# Designing an antibody Fv against a DUF2695 domain-containing protein

Target, a DUF2695 domain-containing protein from Planctomycetota: MSDPKADARAKLGLSADQFKSLRAFLDGSSFKIKPVCDHSHTRTEEWAGRMGLDMEALVDVLKSMGGACDCKVLAQVTPDKFGW

Starting Fv, numbered sequentially along each chain: VH: EVQLQQSGPELVQPGASVKISCKTSGYSFNLSILHWVKQSHGKSLEWIGGIKPGKGKTSYKQSFKDKATLTVDKSSSTAYMELNSLTSEDSAVYYCATHYGRYWGQGTLVTVSA VL: DILLTQSPAILSVSPGERVSFSCRASQSVSDYLHWFQQRINGSPRLLIEYATDLASGIPSRFSGSGSGTDFTLTINSVESEDIADYYCQQIKSKHPTFGSGTKLEIK

A model of the two together, with the target as the first chain:
Amino acid sequence: MSDPKADARAKLGLSADQFKSLRAFLDGSSFKIKPVCDHSHTRTEEWAGRMGLDMEALVDVLKSMGGACDCKVLAQVTPDKFGW
Amino acid sequence: EVQLQQSGPELVQPGASVKISCKTSGYSFNLSILHWVKQSHGKSLEWIGGIKPGKGKTSYKQSFKDKATLTVDKSSSTAYMELNSLTSEDSAVYYCATHYGRYWGQGTLVTVSA
Amino acid sequence: DILLTQSPAILSVSPGERVSFSCRASQSVSDYLHWFQQRINGSPRLLIEYATDLASGIPSRFSGSGSGTDFTLTINSVESEDIADYYCQQIKSKHPTFGSGTKLEIK
Repeated sequence: MSDPKADARAKLGLSADQFKSLRAFLDGSSFKIKPVCDHSHTRTEEWAGRMGLDMEALVDVLKSMGGACDCKVLAQVTPDKFGW
Repeated sequence: EVQLQQSGPELVQPGASVKISCKTSGYSFNLSILHWVKQSHGKSLEWIGGIKPGKGKTSYKQSFKDKATLTVDKSSSTAYMELNSLTSEDSAVYYCATHYGRYWGQGTLVTVSA
Repeated sequence: DILLTQSPAILSVSPGERVSFSCRASQSVSDYLHWFQQRINGSPRLLIEYATDLASGIPSRFSGSGSGTDFTLTINSVESEDIADYYCQQIKSKHPTFGSGTKLEIK
């Protein structure tokens, strides 16, 4: 049987440091974030673009893990899923 | 550590084609855009195009659309660029790069001679 | 495509001098501009990302400033190992482009 957390890490494709960076960007520790989610991945896509990542690919994998929008990425795609 | 290892130098005749490889390691191949860059002797860097490995989606600078073809082999984490109908104007060093130039291959010299 | 114009084409300075490299974009690229160093026979090396952020492993004598259309790379005190070509690159558009480059010479 495969380790579910290792499988999740492999599916995500981000390192622990990249994932931490994404969450910090989304929760506004470096920027002010408006309190209302616009039900898009605008912030996630901005982060991916700055990191030189394929934003469509990242958004697709995050959606598959419950990250239907920027706020759902924070709420549903959590460190404990990856053993982090 | 991230590594991009390119295939060796090519000496080819005008009209031929060449396929340059860029084998990658140390990062998630499917999440990162891989770019190709041309540098003619003594000249600036010129972006050729990029490929998103996940679905193989490509984009090209207009002047290279009929010159270059970008592909990937996900099972080996290797990107390829094929240059067709070579002329002396195609003689250059060609680089692969990812993460917007945080990581570069060592370059592949292509020399087109009669 | 966004045009990046670098000036001058050649900078010639003495060791220890402060030197600045100019990059001007044909339209705003916000802070989506990178600076690269390329030594003879070497691959480009990232120096500055996002106009001002020093890349990992790059000496603190390098700095970047600017936003929008006008950008500057500065070497506070030039060293002999800084002999190289320097390029800016914009990553605002889907077609990232490079400037024409500036060659740094040491007298």

All structures and effects described here were computed, not measured in experiments.

## The heavy chain around target D54

The first design made the mutation H:L31->N in CDR-H1 (H: and L: mark the binder's heavy and light chains, and target residues have no prefix). The leucine lay against G13, L14, A57 and L58, and its backbone hydrogen-bonded to that of D54. Predicted affinity went down. The variant could not be placed reliably on the target, perhaps because a polar amide suits this largely nonpolar patch poorly.

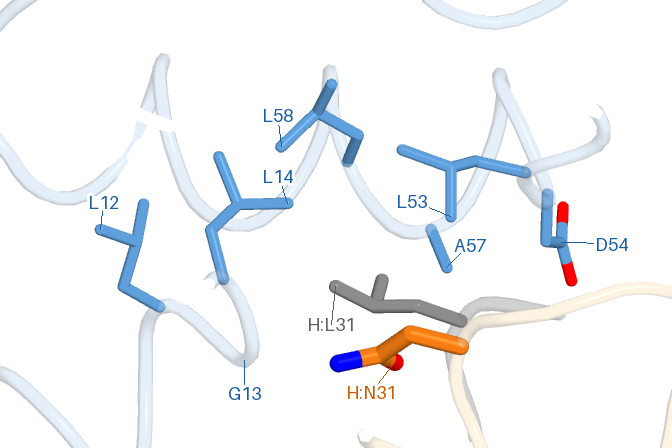
H:L31->N near G13, L14, D54, A57 and L58, with the old side chain in gray, the new one in orange and target residues in blue. Only one of the repeated predictions is pictured each time, with dashes for its possible hydrogen bonds; the text follows the consensus of the predictions, so the two can differ.

H:L31->R swapped the same leucine for a long, charged side chain. With arginine installed, the Fv was predicted to be an inferior binder, and its binding mode was again uncertain. Burying a charge is costly, and the nearby D54 apparently did not compensate.

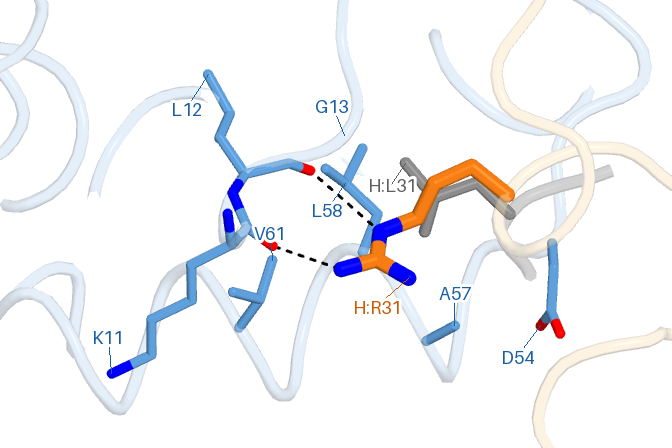
H:L31->R near G13, D54, A57 and L58.

In CDR-H2, H:K52->E reversed the charge of a lysine that rested against D54. Compared with the running best, still the starting Fv, modelled binding was weaker. No dependable pose emerged. Glutamate would have lost the lysine's fit and brought a negative charge toward the acidic D54 and E56.

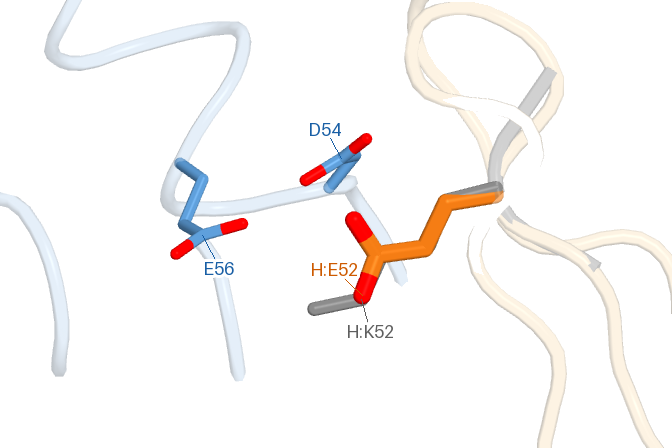
H:K52->E near D54 and E56, with the variant laid onto the earlier design's pose.

## CDR-H3 and the target backbone

H:Y100->N replaced a tyrosine that leaned on G52. Predicted target engagement improved greatly, and this design became the running best. Asparagine kept the G52 contact and added hydrogen bonds to the backbone of G49 and R50, although L:Y32 lost its packing against R50. A helix ends here, and helix ends tend to expose carbonyl groups, so a compact polar side chain probably fitted better than a large ring.

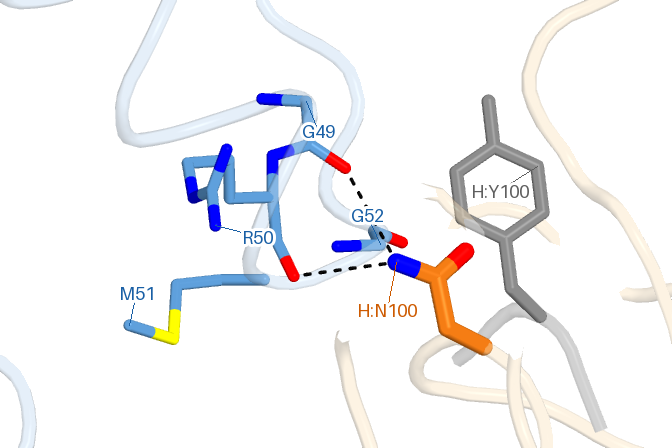
H:Y100->N beside G49, R50, M51 and G52.

## CDR-H2 along target D54 to A57

H:G54->A added a methyl group where glycine had made no consistent target contact. Predicted affinity rose, and the mutation was carried forward with H:N100. The alanine only grazed D54 and A57. Elsewhere, H:K55 came to rest on E56, while H:S32 and H:I33 lost hydrogen bonds to the G52 backbone. These mixed changes do not clearly explain the gain, though alanine may have steadied the loop.

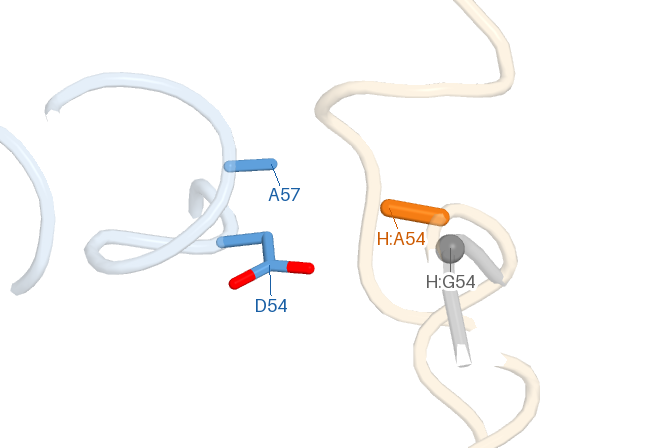
H:G54->A beside D54 and A57.

H:K57->R altered a lysine that formed a salt bridge with E56. The resulting Fv was predicted to be a roughly equivalent binder, so lysine stayed. Arginine made the same bridge, suggesting that either positive side chain can serve.

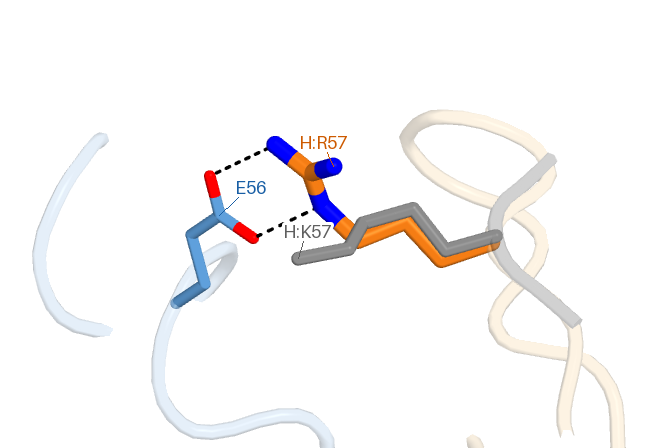
H:K57->R facing E56.

## The heavy-chain loops across the target surface

H:N100->D put a carboxylate in place of the amide that touched G52 and bonded to the G49 and R50 backbone. Against the running best, predicted binding was about equal, and asparagine was retained. Aspartate lost those hydrogen bonds and only brushed M51 and G52. The bonds alone therefore seem unlikely to explain asparagine's advantage over tyrosine. Compact size, which aspartate shares, may matter more.

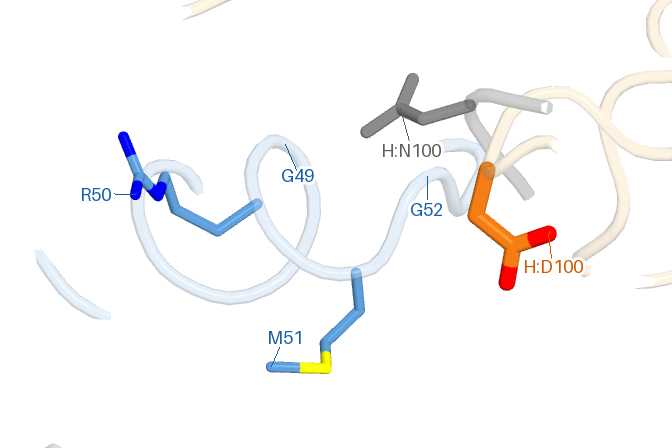
H:N100->D beside G49, R50, M51 and G52.

H:L31->G removed the side chain lying against G13, L14, A57 and L58. Computed engagement was reduced. The backbone bond to D54 survived and H:I33 regained its bond to G52, but the leucine's packing disappeared, as did the contact between H:K55 and E56. Alongside asparagine and arginine, glycine suggested that this position needs nonpolar bulk.

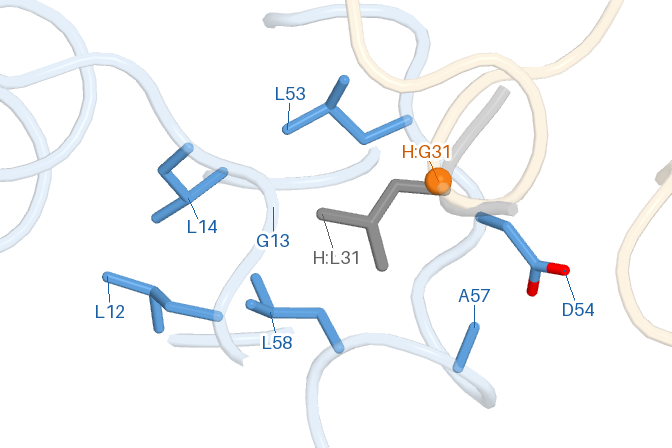
H:L31->G near G13, L14, D54, A57 and L58.

H:K52->H put a ring in place of the lysine beside D54. Predicted affinity fell sharply, and the model offered no trustworthy pose. Histidine is mostly neutral at physiological pH, so charge repulsion cannot account for both substitutions here. More likely, the site favors lysine's reach, flexibility and positive charge, a combination both replacements lack.

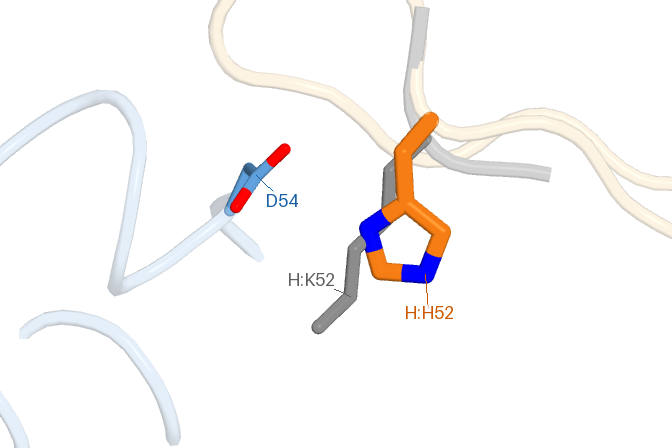
H:K52->H beside D54.

In CDR-H1, H:S28->F enlarged a serine that touched G13. With phenylalanine installed, the Fv was expected to bind about as well, and the running best stood. The ring reached L14 as well as G13, and H:I33 gained packing and a backbone bond with G52, while H:K55 left E56. The added contact evidently brought no net benefit.

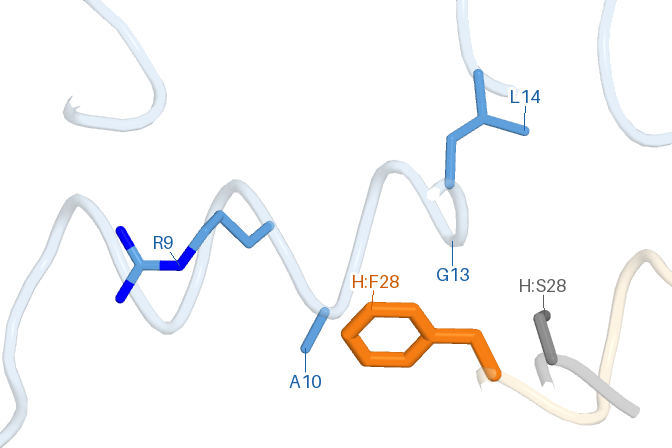
H:S28->F near R9, A10, G13 and L14.

H:N100->Y restored the original tyrosine, now alongside H:A54, in place of the asparagine bonded to G49 and R50. Modelled binding was weaker than for the running best. Tyrosine touched G52 but made neither backbone bond, as in the starting Fv. The preference for a compact polar residue thus appeared to hold with either glycine or alanine at H:54.

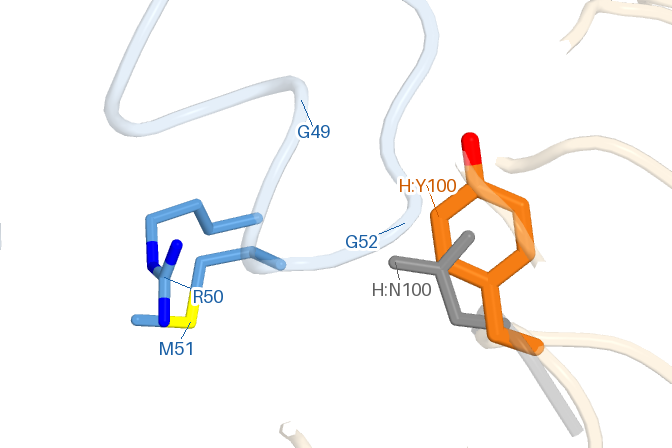
H:N100->Y beside G49, R50, M51 and G52.

## The light chain at target R50

In CDR-L2, L:Y50->E replaced a tyrosine lying against R50. Predicted engagement improved, making this the running best, together with H:A54 and H:N100. Glutamate kept the packing and added a salt bridge to R50. L:Y32 also settled against R50 and hydrogen-bonded to E46, and H:I33 recovered its backbone bond to G52, though H:K55 lost touch with E56. Charge pairing with the arginine was the likeliest benefit, possibly helped by these neighboring adjustments.

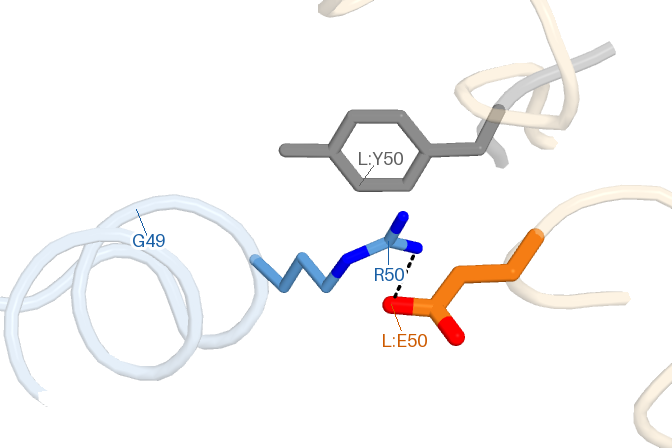
L:Y50->E beside G49 and R50.

## CDR-H1 and CDR-H3 at target G13 and G52

H:S28->G removed the small side chain touching G13. Predicted affinity stayed about the same, and serine was kept. Glycine made only faint contact with G13, and L:Y32 lost its hydrogen bond to E46. Since glycine and phenylalanine were both tolerated, this position probably contributes little.

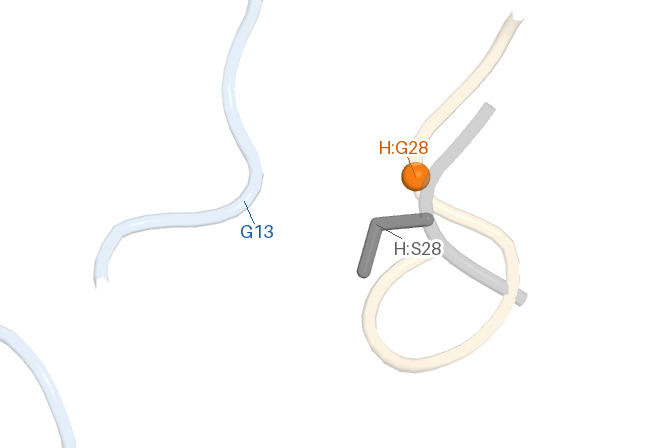
H:S28->G beside G13.

H:S32->T added a methyl group to a serine in light contact with G52, L53 and D54. With threonine installed, the Fv was predicted to be a far poorer binder. Threonine made no lasting target contact. H:N100 traded its backbone bonds with G49 and R50 for one with M51, and L:Y32 lost E46, while H:S28 bonded to the G13 backbone and H:H99 pressed against G52. Such widespread changes suggest that the branched side chain did not fit and shifted the interface.

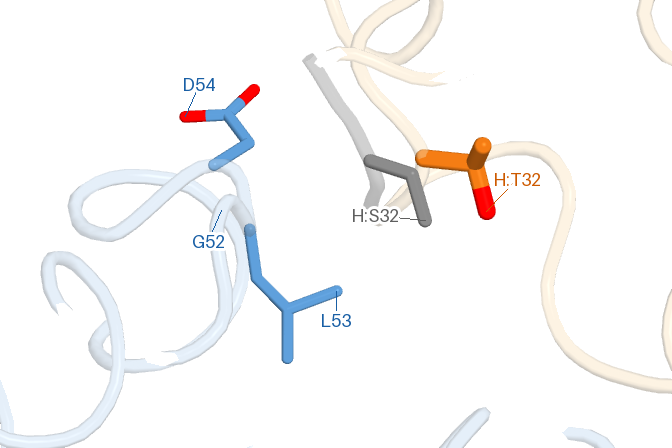
H:S32->T near G52, L53 and D54.

In CDR-H3, H:H99->P replaced a histidine that skimmed Q18, M51, G52 and L53. Predicted binding was weaker than for the running best, which was retained. Proline sat against G52, but H:I33 lost its backbone bond there, and H:N100 moved from G49 and R50 to M51. Proline restricts backbone geometry and may have reshaped the loop that positions the asparagine.

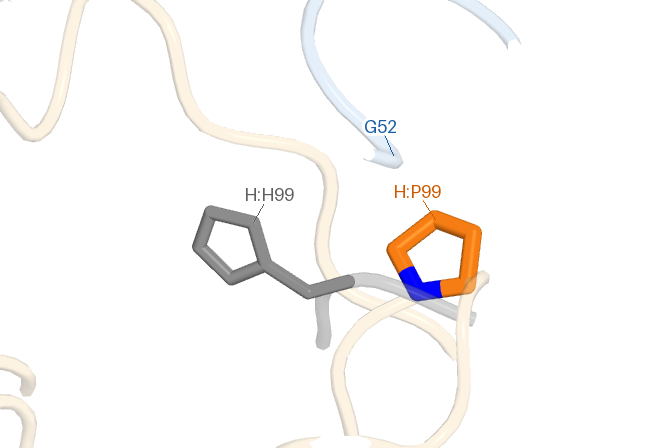
H:H99->P beside G52, with the old binder laid onto the new pose.

## The resulting interface

The best design overall combined H:G54->A, H:Y100->N and L:Y50->E. It was predicted to bind far better than the starting Fv, with a confidently modelled interface.

Its sequence: VH: EVQLQQSGPELVQPGASVKISCKTSGYSFNLSILHWVKQSHGKSLEWIGGIKPAKGKTSYKQSFKDKATLTVDKSSSTAYMELNSLTSEDSAVYYCATHNGRYWGQGTLVTVSA VL: DILLTQSPAILSVSPGERVSFSCRASQSVSDYLHWFQQRINGSPRLLIEEATDLASGIPSRFSGSGSGTDFTLTINSVESEDIADYYCQQIKSKHPTFGSGTKLEIK

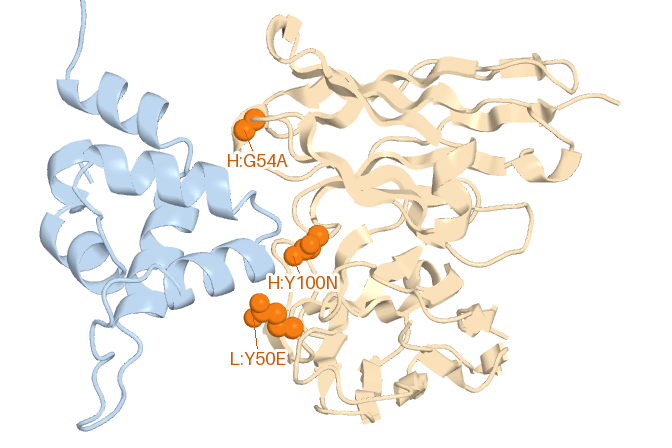
The whole final complex, with the target in pale blue, the binder in pale orange and side chains that differ from the start as orange spheres.

## What this target wants from a binder

The predictions favor a binder that follows the target from G49 to L58 and matches its changing chemistry. Around R50, they favor acidic partners: L:E50 and L:D31 both formed salt bridges with it, while L:Y32 lay against it and hydrogen-bonded to it and to E46. At the G49 and R50 backbone, they favor a compact polar residue at H:100, with asparagine and aspartate comparable and tyrosine worse.

Farther along, the predictions favor leucine at H:31 against G13, A57 and L58, lysine at H:52 beside D54, and lysine or arginine at H:57 facing E56. Backbone bonds from H:L31 to D54 and from H:I33 to G52 accompanied this arrangement, with H:I33 also covering L53 and D54. Alanine was preferred to glycine at H:54, while H:28 accepted both small and large residues.

The predictions disfavor polar, charged or missing side chains at H:31, glutamate or histidine at H:52, threonine at H:32 and proline at H:99. The latter two positions made only light target contact, yet their original serine and histidine appeared to help keep neighboring residues in place.